The target is a sulfurtransferase TusA family protein from an unclassified Thiobacillus.

Target sequence: MEKKIIDARNSFCPGPLMELIAGMKAAAVGDELEVLSTEKGSASDIPEWINKVGHEVIETREEGGVWHIFVRKLK

Starting nanobody (numbered sequentially along the chain): QVQLQESGGGLVQAGGSLRLSCAASGNISDDNYMGWYRQAPGKEREFVASISFFGHTSYADSVKGRFTISRDNAKNTVYLQMNSLKPEDTAVYYCAVFLLGSEDLYEGNNYWGQGTQVTVSS

Structure prediction before any mutation:
Amino acid sequence: MEKKIIDARNSFCPGPLMELIAGMKAAAVGDELEVLSTEKGSASDIPEWINKVGHEVIETREEGGVWHIFVRKLK
Amino acid sequence: QVQLQESGGGLVQAGGSLRLSCAASGNISDDNYMGWYRQAPGKEREFVASISFFGHTSYADSVKGRFTISRDNAKNTVYLQMNSLKPEDTAVYYCAVFLLGSEDLYEGNNYWGQGTQVTVSS
């Protein structure tokens, strides 16, 4: 299991989700990824997409205008 | 292939309003973002607004409070309501679709329309 950080601050939607998708394709099953985004929509769109395609949303939190979305590749 | 057709552009006086429409046709998955970008003469194309299939919106700072993006999922159509228009909003406005979904649908994800001219006179 590896933990990876995807810094997508200063990227407009759908940029943060697209960077996460690219990171997920490169990741191994069991890896954790953290997305950093300044877009409010990321906190809703990323979890909805991750759940729909069958991965895990570990946590979503906001700190100082930055959303942190933690996910795990399951397949 | 996805094909996009913008409409609704034109000439308007400062302070006025326009509504842009963009119809997408072809093989479109439910998991997509639709958005609007613009390019003024001699400048790079810049982001204006986007909307996810689930309705979550994003706006460039320069248009917040003046522009509203919306979509009709049944028609695969995105709209941009532009209010309180300024001369600096003058540009060709491009519709874009970003397909999300299964791994097979990632490839060639970004589709662009031909653009519609918006001109705001002082």
């Amino acid at each position: 299991m590896e933990k990876k950080i995807i810094d997508a601050r200063n990227s407009f939607c759908p940029g943060p989700l697209m960077e996460l998708i690219a990171g997920m394709k490169a990741a191994a099953v069991g890896d954790e990824l953290e997305v950093l985004s300044t877009e409010k929509g990321s906190a809703s769109d990323i979890p909805e997409w991750i759940n729909k395609v069958g991965h895990e949303v570990i946590e979503t939190r906001e700190e100082g205008g930055v959303w942190h979305i933690f996910v795990r590749k399951l397949k | 292939q996805v094909q996009l057709q913008e409409s609704g552009g034109g000439l308007v006086q400062a302070g006025g309003s326009l509504r842009l429409s963009c119809a997408a046709s072809g093989n479109i998955s439910d998991d997509n973002y639709m958005g609007w970008y613009r390019q003024a003469p001699g400048k790079e194309r810049e982001f204006v607004a986007s909307i996810s299939f689930f309705g979550h919106t994003s706006y460039a700072d320069s248009v917040k409070g003046r522009f509203t993006i919306s979509r009709d999922n049944a028609k695969n159509t995105v709209y941009l309501q532009m209010n309180s228009l300024k001369p600096e909003d003058t540009a060709v406005y491009y519709c874009a679709v970003f397909l999300l979904g299964s791994e097979d649908l990632y490839e060639g994800n970004n589709y662009w329309g031909q653009g519609t001219q918006v001109t705001v006179s002082s």

All structures and outcomes here come from a structure prediction model, with no experimental check.

## Variant 1

Y33F/H56N/L105P gives higher predicted affinity than the start and becomes the incumbent. The start has no reliable binding mode, but now Phe33 in CDR1 rests against target Cys13, Pro14, Leu17 and Asp45, a largely nonpolar patch. Asn56 in CDR2 hydrogen-bonds to target Ser44. Pro105 in CDR3 meets target Val53, and its backbone hydrogen-bonds to Trp49. Any of these substitutions could be responsible.

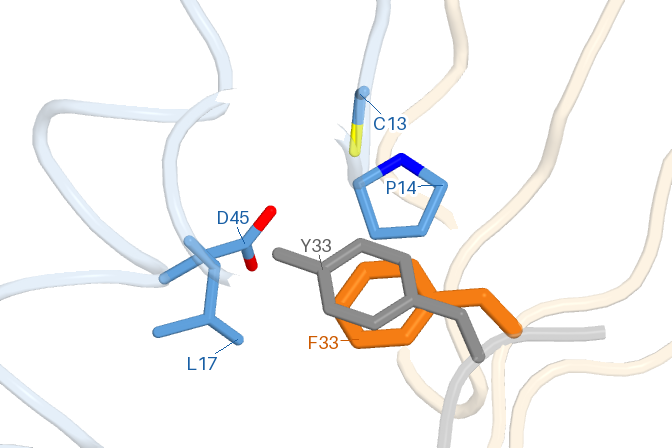
Y33F beside target Cys13, Pro14, Leu17 and Asp45, with the old side chain gray, the new orange and target residues blue. In every panel, a dashed line is a polar contact in that particular model; the text counts only contacts that most of the models share.

## Variant 2

S50E/F54P/P105G is predicted to be strongly deleterious, leaving no dependable pose. In the incumbent, CDR2's Ser50 hydrogen-bonds to the backbone of target Cys13, Phe54 grazes target Glu48, and Pro105 engages target Trp49 and Val53. Glutamate may be too large for the serine's place, while proline and glycine both alter loop flexibility.

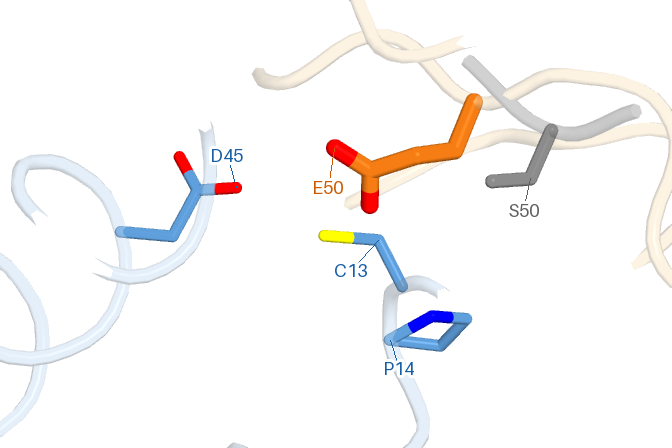
S50E with target Cys13, Pro14 and Asp45.

## Variant 3

F98T/N110V, in CDR3, is predicted to be neutral, so the incumbent stays. Thr98 reaches target Pro14 and Met18 as phenylalanine did, suggesting these contacts need no ring. Val110 gives up asparagine's faint touch on Met18, and binder Tyr106 leaves target Val53.

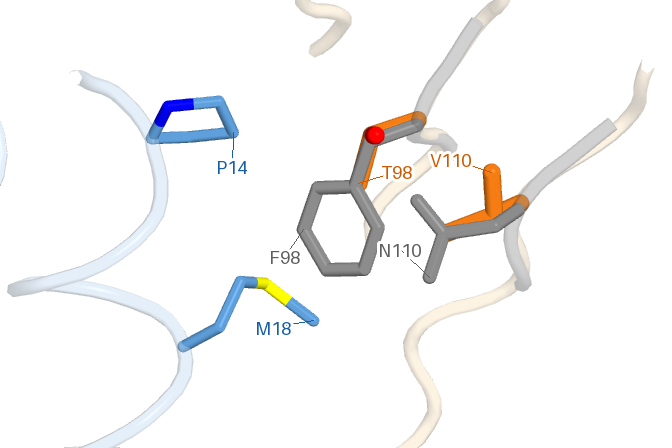
F98T/N110V with target Pro14 and Met18.

## Variant 4

For D30N/D31F/E107K the predicted effect is positive, and all three are kept. CDR1's Asp31 formed a salt bridge with target Lys52, whereas Phe31 lies against target Leu17, Glu48 and Trp49. Covering this nonpolar surface may be worth more than an exposed ion pair. Binder Ser52 also gains a hydrogen bond to target Asp45. Positions 30 and 107 make no lasting contact before or after.

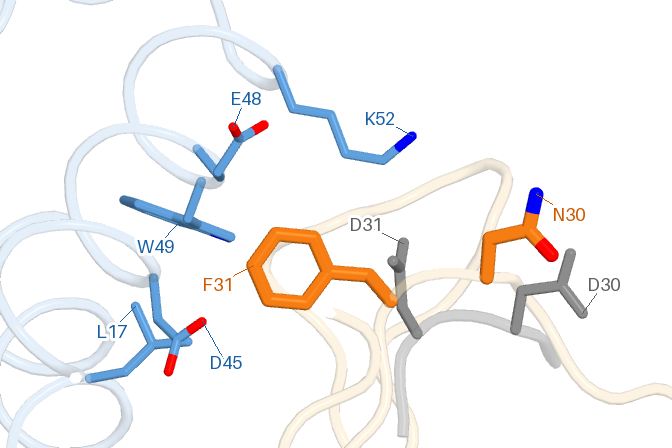
D31F/D30N with target Leu17, Glu48, Trp49 and Lys52.

## Variant 5

Predicted affinity is lower with F33L/P105Q. Leu33 retains only target Pro14 from the ring's patch, and Gln105 loses proline's hold on target Trp49, Lys52 and Val53. The pose shifts: binder Gly101 and Glu103 find new partners, but contacts lapse, including Ser50's bond to target Cys13. Both replaced residues may help seat the binder.

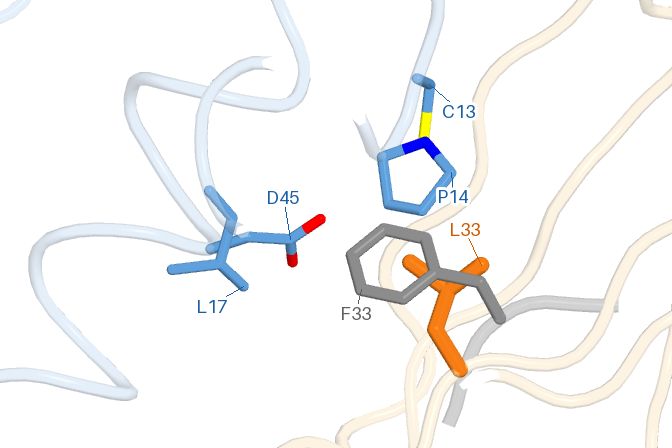
F33L with target Cys13, Pro14, Leu17 and Asp45.

## Variant 6

F33I/S50I/L100I is predicted to be very harmful, and the model cannot place the binder reliably. The substitutions remove the ring over target Pro14, the hydroxyl bonded to target Cys13, and the CDR3 leucine touching target Ile21. Isoleucine branches close to the backbone and may fit poorly at any of these sites.

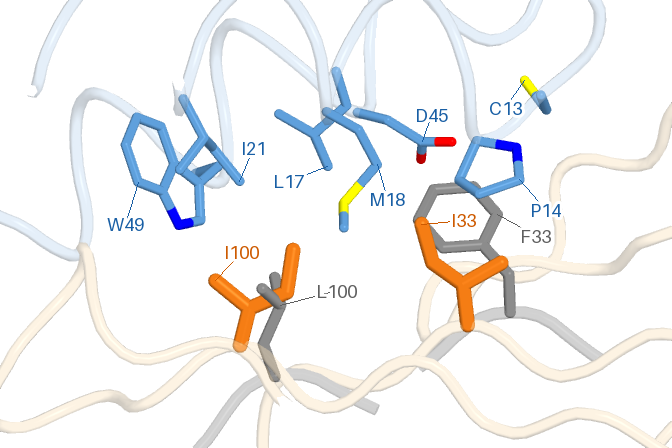
F33I/L100I with target Cys13, Pro14, Leu17, Ile21 and Trp49.

## Variant 7

The predicted effect of F31I/F54S is negative. Ile31 holds none of phenylalanine's contacts with target Leu17, Glu48 and Trp49, so hydrophobicity alone seems insufficient here. Ser54 only brushes target Asp45 and Glu48, where Phe54 leaned on Glu48. Binder Pro105 also loses target Lys52.

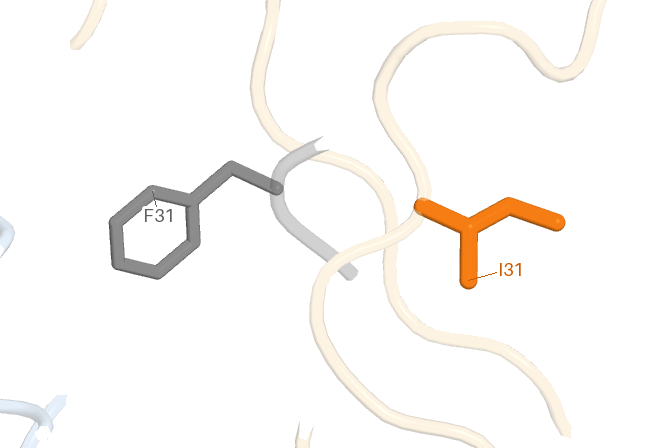
F31I, with the old binder laid onto the new pose and no target residue near enough to draw.

## Variant 8

S50P/S52F, in CDR2, is predicted to be severely deleterious, with no credible pose remaining. These serines hydrogen-bonded to the target's Cys13 backbone and Asp45, respectively. Neither new side chain can replace those bonds, and phenylalanine may also crowd the site.

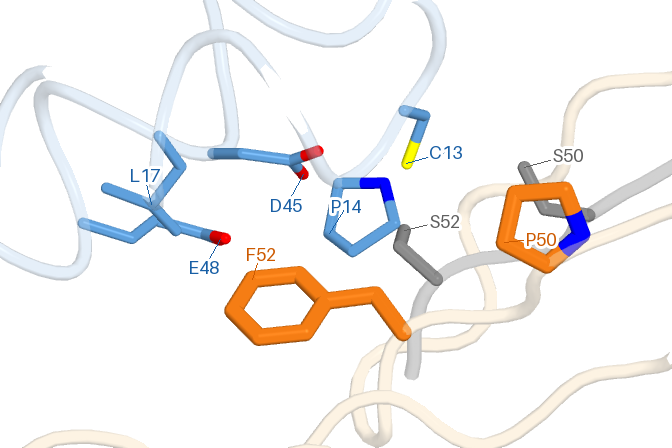
S52F/S50P with target Cys13, Pro14, Asp45 and Glu48.

## Variant 9

F98W/N109T is predicted to be beneficial and becomes the incumbent. Trp98 keeps target Pro14 and Met18 and extends to Leu17 and Ile21, plausibly because its larger ring covers more of this hydrophobic helix face. Binder Leu100 gains target Trp49 and Lys52, and binder Tyr106 gains Ile21. Position 109 remains off the interface, though its contribution is not separated.

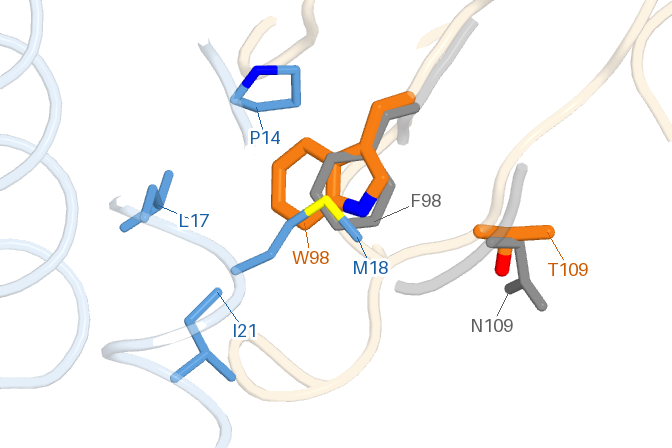
F98W/N109T with target Pro14, Leu17, Met18 and Ile21.

## Variant 10

Y106R/N110I, in CDR3, lowers predicted affinity. Tyr106 spanned target Ile21, Met24, Lys25, Trp49 and Val53 and hydrogen-bonded to His55. Arg106 touches only Lys25, with a backbone hydrogen bond, and its charge probably suits this mostly nonpolar site poorly. Ile110 settles against target Met18, and binder Leu100 picks up Leu17 and Ile21 as Trp98 loses them, without offsetting the loss.

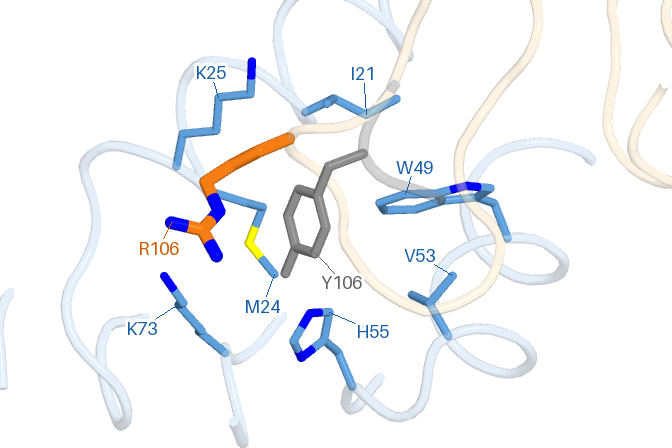
Y106R with target Ile21, Met24, Lys25, Trp49, Val53 and His55.

## Variant 11

G108M/N110T is predicted to be helpful and is carried forward. Glycine made no stable contact, while Met108 lays a flexible nonpolar chain from CDR3 against target Pro14 and Met18. Thr110 drops the faint Met18 contact. The added packing may explain the gain, although binder Trp98 loses target Leu17 and Ile21, and Phe33 loses Cys13.

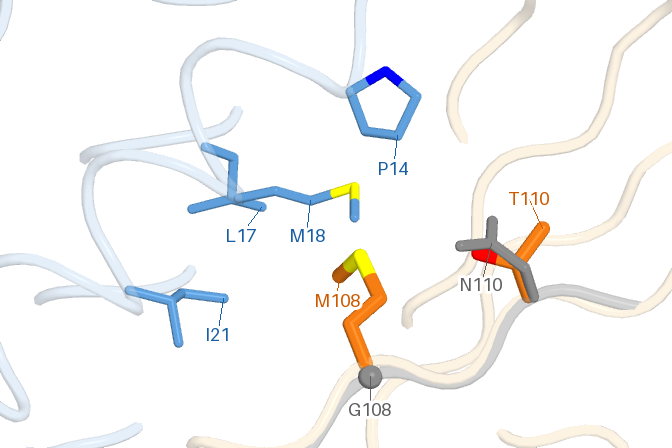
G108M/N110T with target Pro14, Leu17, Met18 and Ile21.

## Variant 12

With G101D/P105V, in CDR3, predicted affinity is higher, giving a new incumbent. Val105 preserves proline's backbone bond to target Trp49 and its contact with Val53. Position 101 has no persistent partner either way. Binder Asn56 newly rests against target Asp45, but the contacts do not clearly explain the improvement.

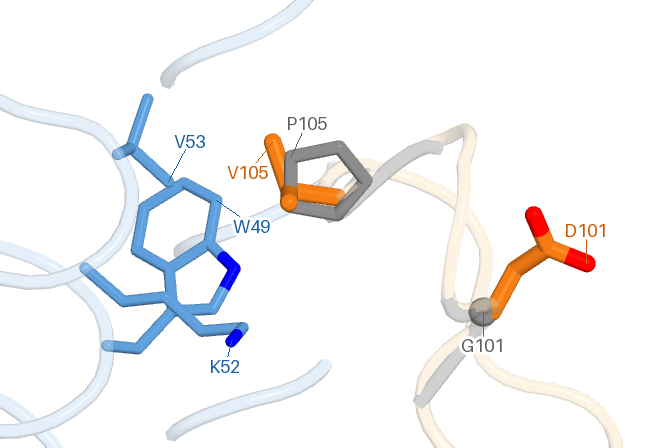
P105V/G101D with target Trp49, Lys52 and Val53.

## Variant 13

S58V/M108L is predicted to be harmful. In CDR2, Val58 touches target Cys13 and Glu39 but cannot make serine's hydrogen bond to Glu39. Leu108 contacts target Pro14 and Met18, where the incumbent's methionine now meets only Met18, and binder Asn56 loses its packing against Asp45. The added nonpolar contact apparently fails to pay for the lost bond.

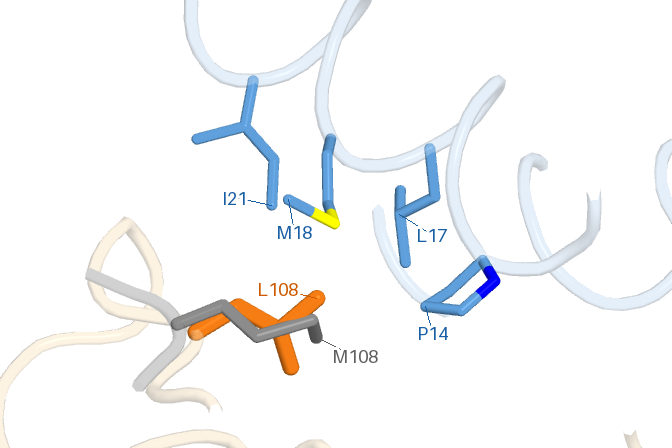
M108L with target Pro14, Leu17, Met18 and Ile21.

## Variant 14

F33M/V105I makes predicted affinity much lower. Met33 reaches the same target residues as phenylalanine. Ile105 keeps target Val53 but loses the backbone bond to Trp49, while binder Tyr106 loses Val53 and Phe31 loses Glu48. A longer side chain at 105 may displace CDR3, or flexible methionine may fit less snugly than a ring.

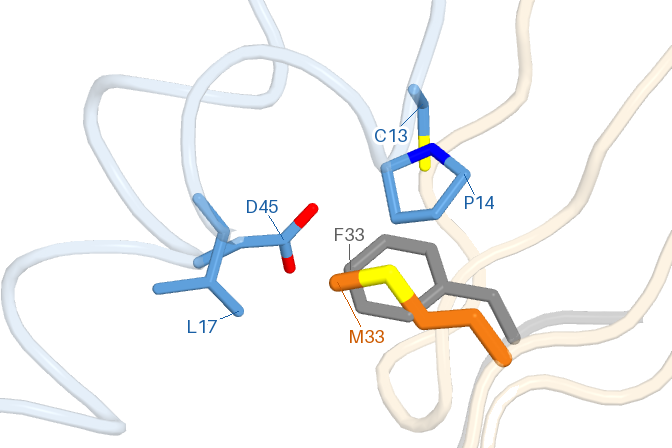
F33M with target Cys13, Pro14, Leu17 and Asp45.

## Variant 15

F31S/W98F/Y106L has a strongly negative predicted effect. Ser31 trades the ring's packing for a hydrogen bond to target Lys52. Phe98 keeps target Pro14 and Met18, but Leu106 retains only Met24 and Lys25 of tyrosine's partners. Binder Val105 also loses its bond to target Trp49. Stripping aromatic cover from around Trp49 is a likely cause.

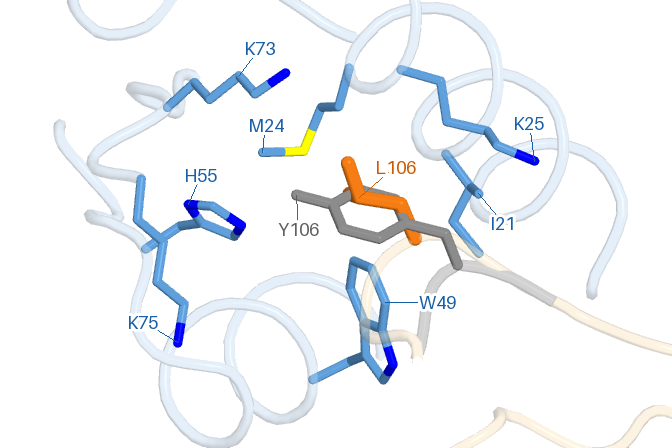
Y106L with target Ile21, Met24, Lys25, Trp49 and His55.

## Variant 16

F31D/W98F is predicted to be highly deleterious. Asp31 restores the salt bridge to target Lys52 and touches Trp49, but gives up Leu17 and Glu48. Phe98 holds only target Pro14. Binder Leu100 loses target Lys52, Val105 its Trp49 bond and Tyr106 its Ile21 contact, though Tyr106 gains a bond to the backbone of target Lys75. Again, the ion pair seems a poor exchange for aromatic packing.

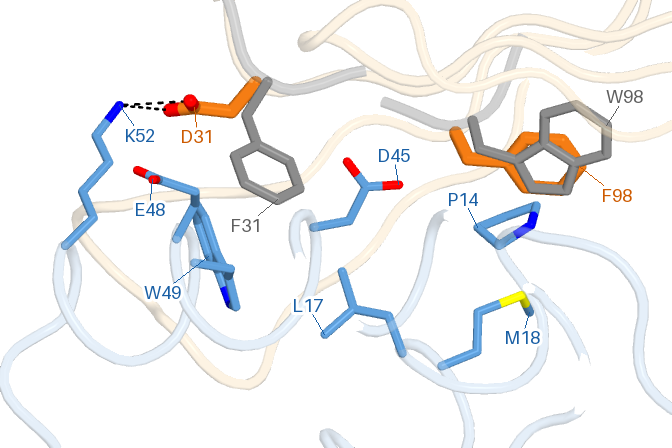
F31D/W98F with target Pro14, Leu17, Met18, Glu48, Trp49 and Lys52.

## What the predictions favor

Variant 12 is the best design, with a confidently modelled interface and far higher predicted affinity than the start.

Final sequence: QVQLQESGGGLVQAGGSLRLSCAASGNISNFNFMGWYRQAPGKEREFVASISFFGNTSYADSVKGRFTISRDNAKNTVYLQMNSLKPEDTAVYYCAVWLLDSEDVYKMTTYWGQGTQVTVSS

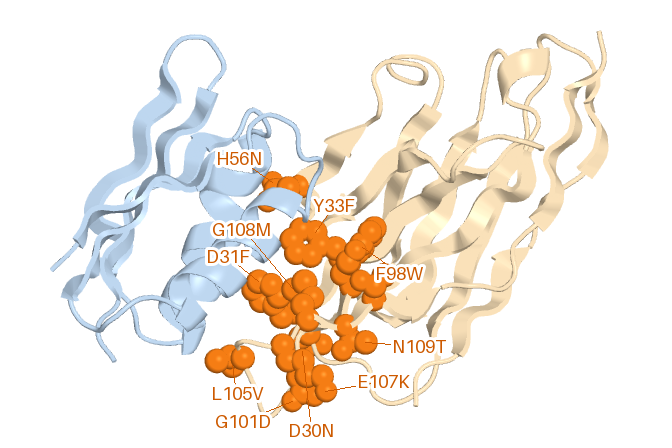
The final complex, with the target pale blue, the binder pale orange and side chains that differ from the start as orange spheres.

Most substitutions were tested in groups, so individual preferences are inferences. The predictions favor aromatic cover for the target's nonpolar surface: binder Phe31 against Leu17 and Trp49, Phe33 over Cys13 and Pro14, Trp98 on Pro14 and Met18, and Tyr106 across Ile21, Met24, Trp49 and Val53, bonded to His55. Binder Leu100 and Met108 add aliphatic packing, and Phe47 and Phe54 meet target Phe12 and Glu48. Position 105 suits compact valine or proline, with the backbone bonded to target Trp49.

In CDR2, the predictions favor small polar side chains: Ser50 for the target's Cys13 backbone, Ser52 for Asp45, Asn56 for Ser44 and Asp45, and Ser58 for Glu39. They argue against replacing those serines with bulkier or nonpolar residues, removing the rings at 31, 33 or 106, and trading packing at 31 for a polar link to target Lys52.